# Reading the interface of a minibinder against a DUF1486 family protein

The starting design is a 71-residue minibinder that lays two helices across the strands and neighbouring loops of a DUF1486 family protein.

Target sequence: MTDYAERVHEYYDAVDADRIDDLLDLFADDVVYDRPGQPPIEGKAELEAFYREGRPLEDGSHTVHDVLVDGSRAAVRGTFSGVQDGEDVEFGFADVHVFEDGRIAERYTYTDRDTV

Starting design: SEELKQKLVFALLDFQLEQGRRGEPIDPKEFRRMFEALLDYADGKLPSLEEFFKGNPELWARIRAIIEEFQ

Every structure and outcome here comes from prediction, with nothing measured in a laboratory.

On the binder's first helix, Phe10 lies against target Leu68, Val69, Asp70 and Arg73 to Ala75, flanked by salt bridges from Lys5 to target Asp66 and from Asp14 to target Arg73. On the second helix, Phe35 covers target Ala75 to Arg77 and Ala94, while Glu36, Asp40 and Asp43 pair with target Arg77. Binder Lys29 and Arg32 reach the target loop around Asp112.

## Design 1

With leucine in place of Arg32, the complex is predicted to be about as tightly bound. The arginine hydrogen-bonds to the backbone of target Gly92 and pairs with Asp112. Leucine can do neither, but rests against target Phe93, Ala94 and Thr111, so nonpolar contact may compensate. The starting design stays.

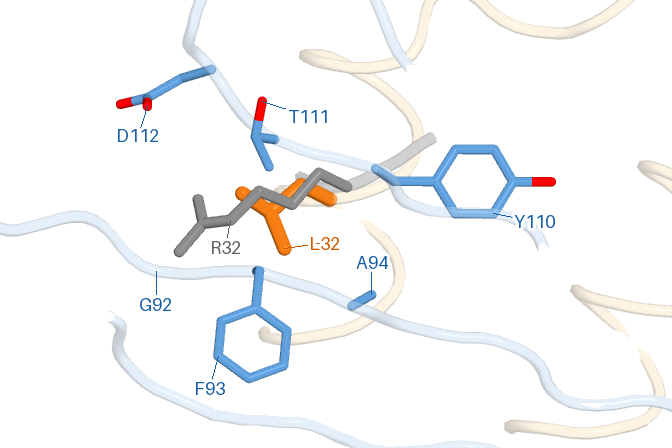
Leucine in place of Arg32 near target Gly92, Phe93, Ala94 and Asp112, with the old side chain gray, the new one orange and target residues blue. Only one of the repeated predictions is pictured each time, with dashes for its possible hydrogen bonds; the text goes by what most predictions agree on, which may be fewer bonds.

## Design 2

In predicted binding, glutamine in place of Arg32 is neither a gain nor a loss. Glutamine keeps contact with target Tyr110 and Thr111 but gives up the hydrogen bond and salt bridge, which suggests that both are dispensable. It is not kept.

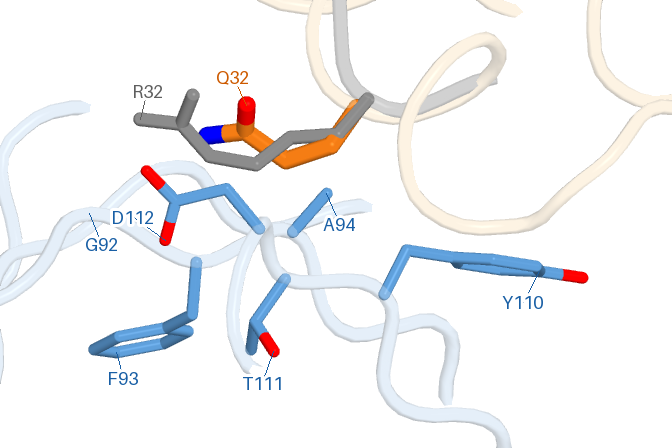
Glutamine in place of Arg32, with target Gly92, Tyr110, Thr111 and Asp112.

## Design 3

For isoleucine in place of Gln16, predicted affinity is lower than for the best design so far. Both side chains only graze target Tyr110. Binder Val9 loses its contact with target Leu68, but the contacts offer no clear explanation. Gln16 stays.

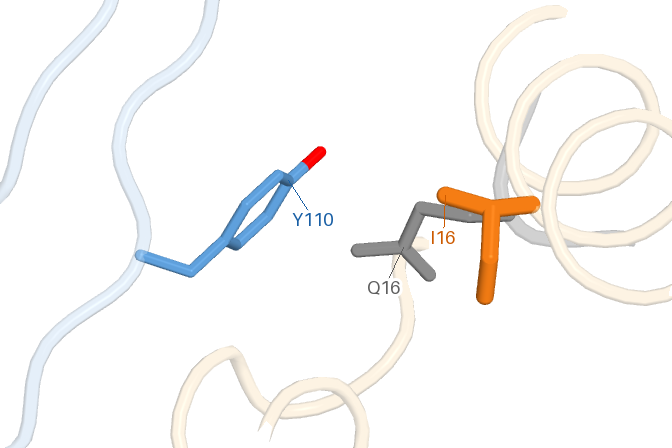
Isoleucine in place of Gln16, beside target Tyr110.

## Design 4

With methionine in place of Val9, leucine in place of Phe10 and isoleucine in place of Leu13, the modelled complex seems much more loosely bound. Met9 hardly reaches target Leu68, and Leu10 retains only Asp70 from the ring's broad footprint. Ile13 adds target Ala75 to its contact with Val96. Losing the ring is a plausible cause, though not an isolated one. All three are dropped.

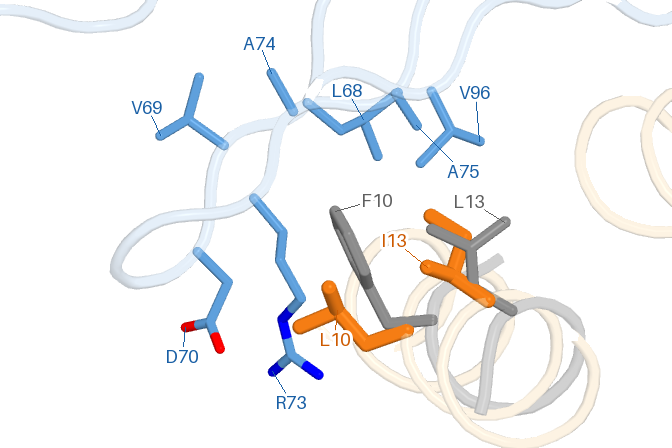
Leucine in place of Phe10 and isoleucine in place of Leu13, with target Leu68 to Asp70, Arg73 to Ala75 and Val96.

## Design 5

Tyrosine in place of Asp14 leaves predicted binding about level. The salt bridge to target Arg73 gives way to packing against that arginine and a hydrogen bond to target Asp70, apparently an even trade. Asp14 stays.

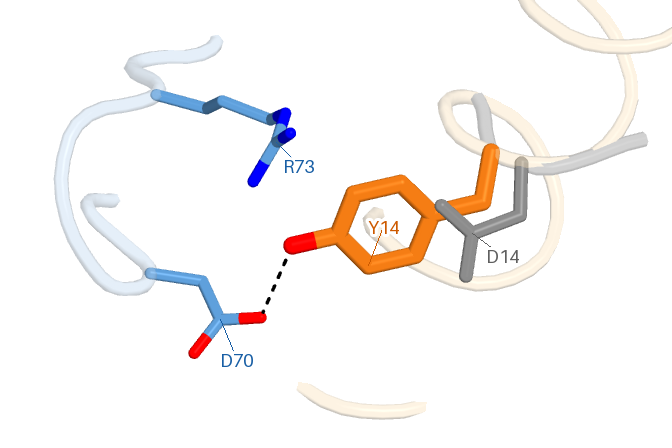
Tyrosine in place of Asp14, with target Asp70 and Arg73.

## Design 6

For valine in place of Phe10, leucine in place of Phe31 and aspartate in place of Glu36, predicted affinity is far lower. The binder cannot be placed reliably, so its new contacts are unknown. Each substitution shrinks a side chain that touches the target: Phe10 on the strands, Phe31 at Tyr110 and Glu36 at Arg77. None is kept.

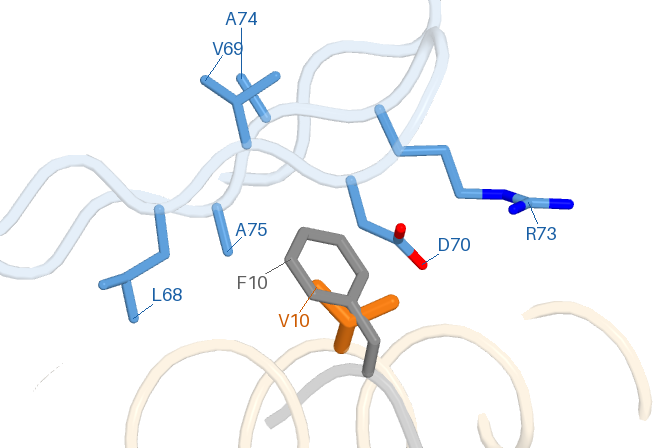
Valine in place of Phe10, with target Leu68 to Asp70 and Arg73 to Ala75.

## Design 7

With threonine in place of Leu13, tyrosine in place of Lys29 and valine in place of Leu39, the modelled complex seems just as tightly bound. Thr13 still meets target Val96. Tyr29 lies against target Asp112 but loses lysine's hydrogen bond there and its salt bridge to Asp114, while Val39 only brushes target Asp66 and Arg77. New contacts elsewhere, including binder Gln16 against target Tyr110, may offset these losses. The set is not adopted.

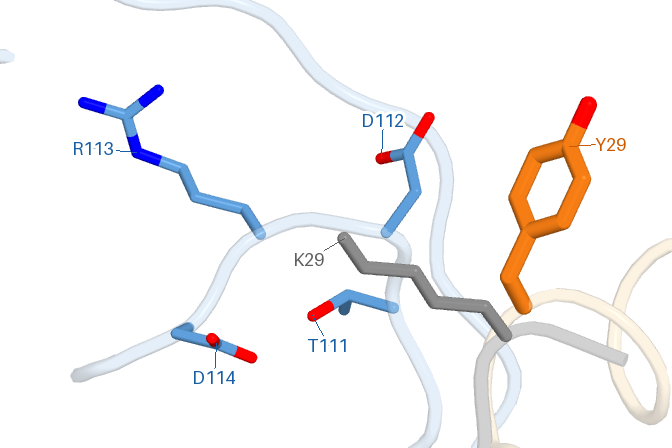
Tyrosine in place of Lys29, beside target Thr111 to Asp114.

## Design 8

In predicted binding, glutamate in place of Leu39 is a step backward. Leucine rests against target Arg77. Glutamate pairs with it, but also approaches the negative target Asp66, and binder Asp40 and Asp43 lose their own bridges to Arg77. Repulsion and competition probably outweigh the new pairing. Leu39 stays.

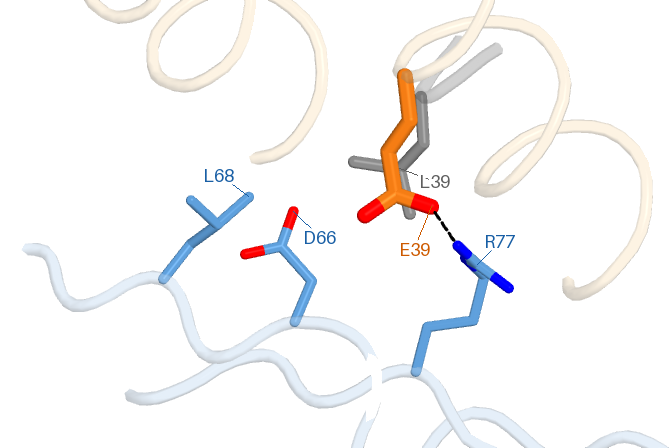
Glutamate in place of Leu39, with target Asp66, Leu68 and Arg77.

## Design 9

For leucine in place of Lys5 and isoleucine in place of both Phe10 and Asp14, predicted affinity is far lower. No dependable binding arrangement emerges. The first helix gives up its ring and the charges that pair with target Asp66 and Arg73, and these effects cannot be separated. All three are discarded.

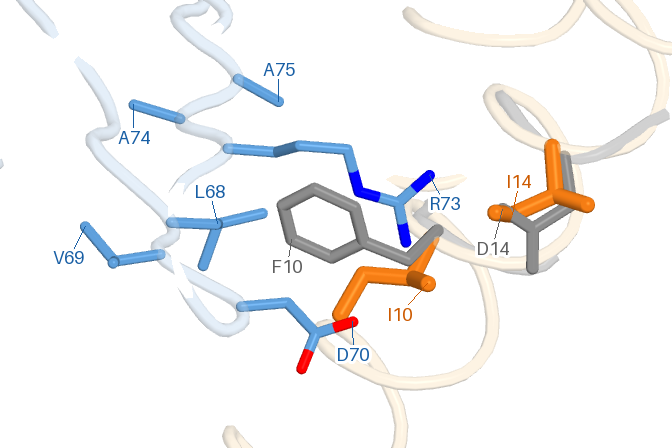
Isoleucine in place of Phe10 and Asp14, laid onto the earlier design's pose near target Leu68 to Asp70 and Arg73 to Ala75.

## Design 10

With methionine in place of Pro28, the modelled complex seems equally tightly bound. Proline skims target Tyr110 and Thr111, whereas the longer methionine settles against target Arg35, Pro36 and Tyr110. Added contact evidently need not help, and Pro28 stays.

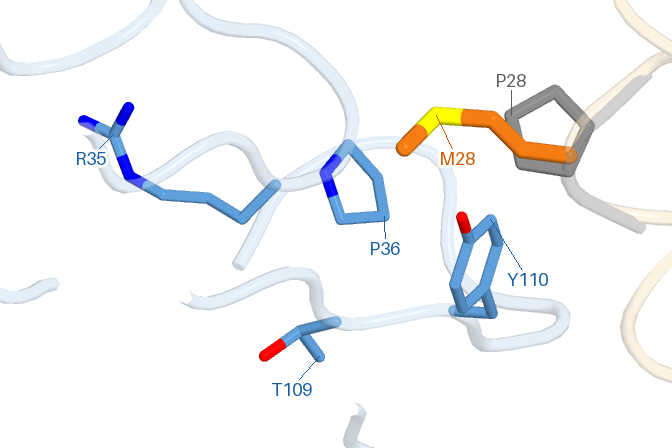
Methionine in place of Pro28, with target Arg35, Pro36, Thr109 and Tyr110.

## Design 11

Glutamate in place of Asp40 neither improves nor weakens predicted binding. Either acid reaches target Arg77, so the extra length seems immaterial. Asp40 stays.

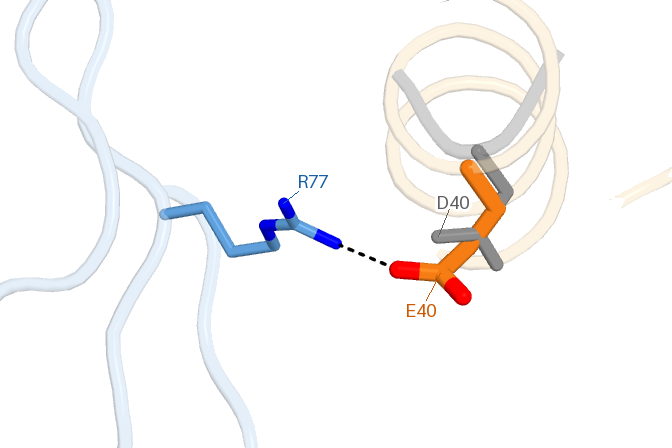
Glutamate in place of Asp40, beside target Arg77.

## Design 12

For glutamate in place of Asp14, glutamine in place of Leu17 and arginine in place of Phe35, predicted affinity is far lower. The binder's position becomes uncertain. The first two substitutions lie near target Arg73. The third puts a positive charge where a ring covered target Ala75, Val76 and Ala94, beside the positive Arg77. That mismatch is a likely cause, but is not tested alone. None is kept.

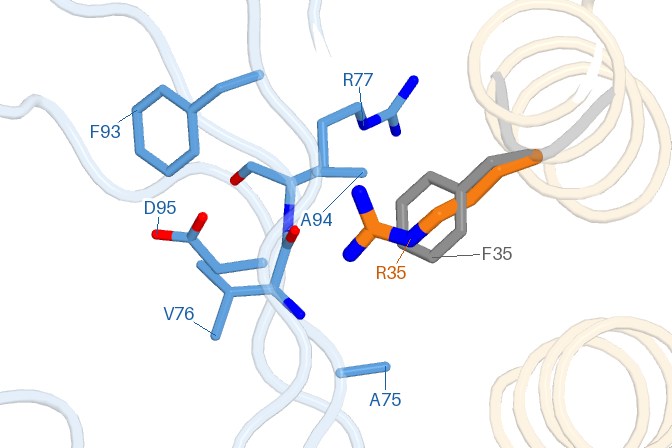
Arginine in place of Phe35, laid onto the earlier design's pose near target Ala75 to Arg77 and Phe93 to Asp95.

## Design 13

With arginine in place of Gln6, the modelled complex seems more tightly bound. Glutamine's hydrogen bond to the backbone of target Val69 gives way to packing against that residue, and binder Arg33 gains a salt bridge to target Asp112. A positive charge may also suit the nearby target Asp70. This becomes the best design so far.

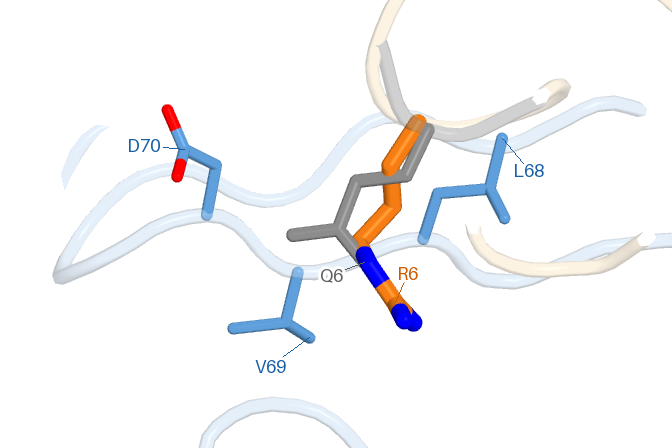
Arginine in place of Gln6, with target Leu68, Val69 and Asp70.

## Design 14

In predicted binding, glutamine in place of Leu17, serine in place of Pro28 and leucine in place of Arg32 together improve on design 13. Gln17 grazes target Arg73, where leucine had no stable contact. Ser28 meets target Pro36 and Tyr110 and hydrogen-bonds to the backbone of Thr111, as does the backbone of binder Lys29. Leu32 trades the bridge to target Asp112 for a seat against Gly92, Phe93, Ala94 and Thr111.

Leu32 alone was neutral in the starting design, so the new hydrogen bonds may matter, though no single substitution can be credited. All three are carried forward with Arg6, which now pairs with target Asp70.

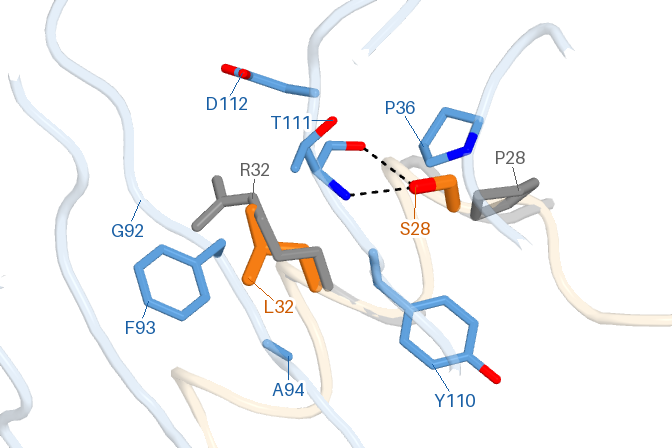
Leucine in place of Arg32 and serine in place of Pro28, with target Pro36, Gly92 to Ala94 and Tyr110 to Asp112.

## Design 15

For leucine in place of both Arg6 and Phe10, with valine in place of Phe35, predicted affinity is far lower than for design 14. Leu6 cannot bridge to target Asp70, Leu10 touches only that residue, and Val35 keeps target Arg77 and Ala94 but loses Ala75 and Val76. Both helices lose contact, which probably explains the drop. The set is dropped.

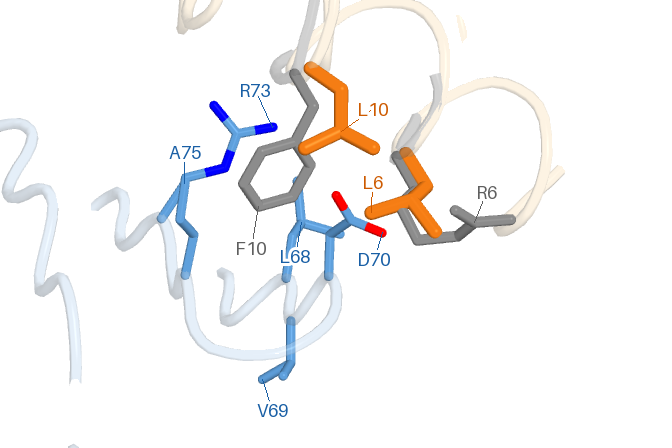
Leucine in place of Phe10 and Arg6, with target Leu68 to Asp70, Arg73 and Ala75.

## Design 16

With histidine in place of Phe31, the modelled complex seems more loosely bound. The smaller, more polar ring still meets target Tyr110, but binder Ser28 loses that contact and binder Lys29 loses its backbone hydrogen bond to target Thr111. A larger ring may hold this end of the helix in position. Phe31 stays.

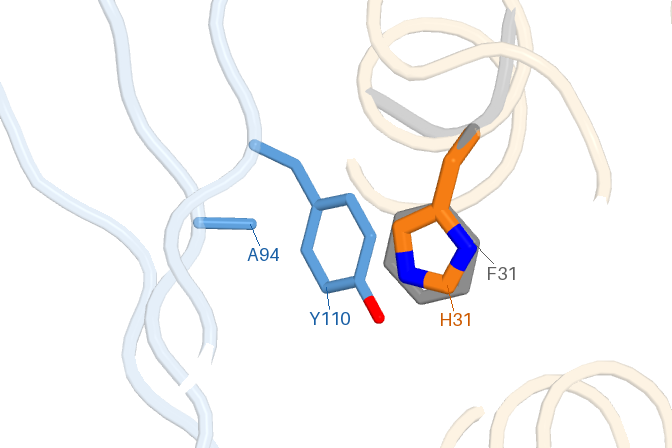
Histidine in place of Phe31, with target Ala94 and Tyr110.

## Design 17

Tyrosine in place of Phe31, asparagine in place of Phe35 and tyrosine in place of Asp40 together bring neither gain nor loss in predicted binding. Tyr31 preserves the contact with target Tyr110. Asn35 only skims target Arg77 and Ala94, and Tyr40 forfeits the bridge to Arg77. Binder Phe10 spreads onto target Ala74 and Ala75, perhaps compensating. Phe35 thus appears replaceable in this combination, which is not adopted.

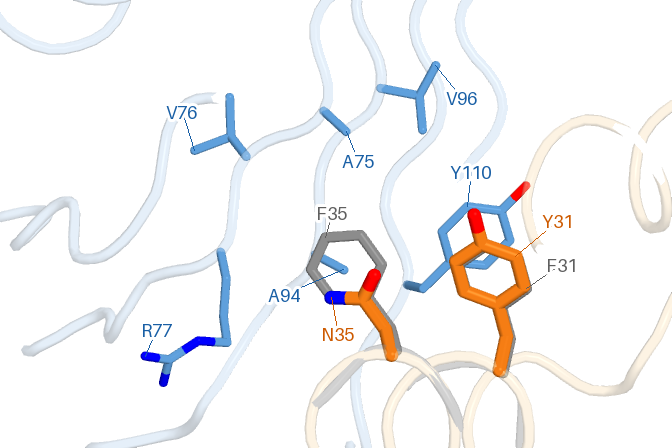
Asparagine in place of Phe35 and tyrosine in place of Phe31, with target Ala75 to Arg77, Ala94, Val96 and Tyr110.

## What the target favors

Design 14 is the best overall, carrying Arg6, Gln17, Ser28 and Leu32. Its interface is modelled with confidence, and its predicted binding is far better than that of the starting design.

Final design: SEELKRKLVFALLDFQQEQGRRGEPIDSKEFLRMFEALLDYADGKLPSLEEFFKGNPELWARIRAIIEEFQ

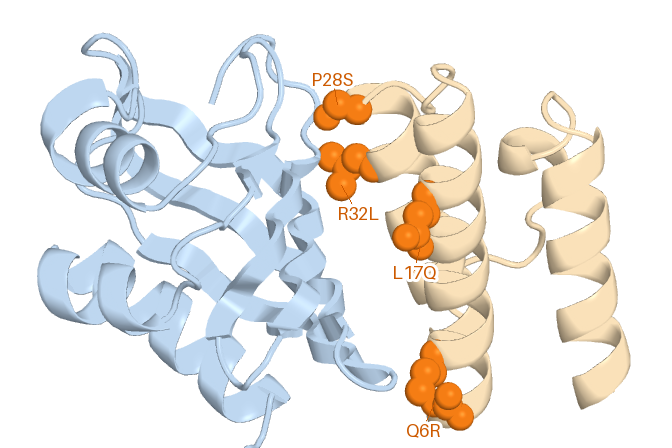
The final complex, with the target pale blue, the binder pale orange and side chains that differ from the start as orange spheres.

On the first helix, the predictions favor phenylalanine at position 10, across target Leu68 to Asp70 and Arg73. Every design that replaces it fares far worse, although always with other substitutions present. They also favor arginine at position 6, near target Asp70, and glutamine over isoleucine at position 16.

On the second helix, they favor phenylalanine at position 31 against target Tyr110, with tyrosine tolerated in combination. Ser28 and Leu32, introduced together with Gln17, suit the target's Thr111 backbone and its Gly92 to Ala94 stretch. Position 39 does best uncharged, while positions 14 and 40 tolerate some variety. Phe35 gives broad contact but is not indispensable.

The predictions argue against smaller aliphatic residues at position 10, histidine at 31, glutamate at 39 beside target Asp66 and, less certainly, arginine at 35 beside target Arg77.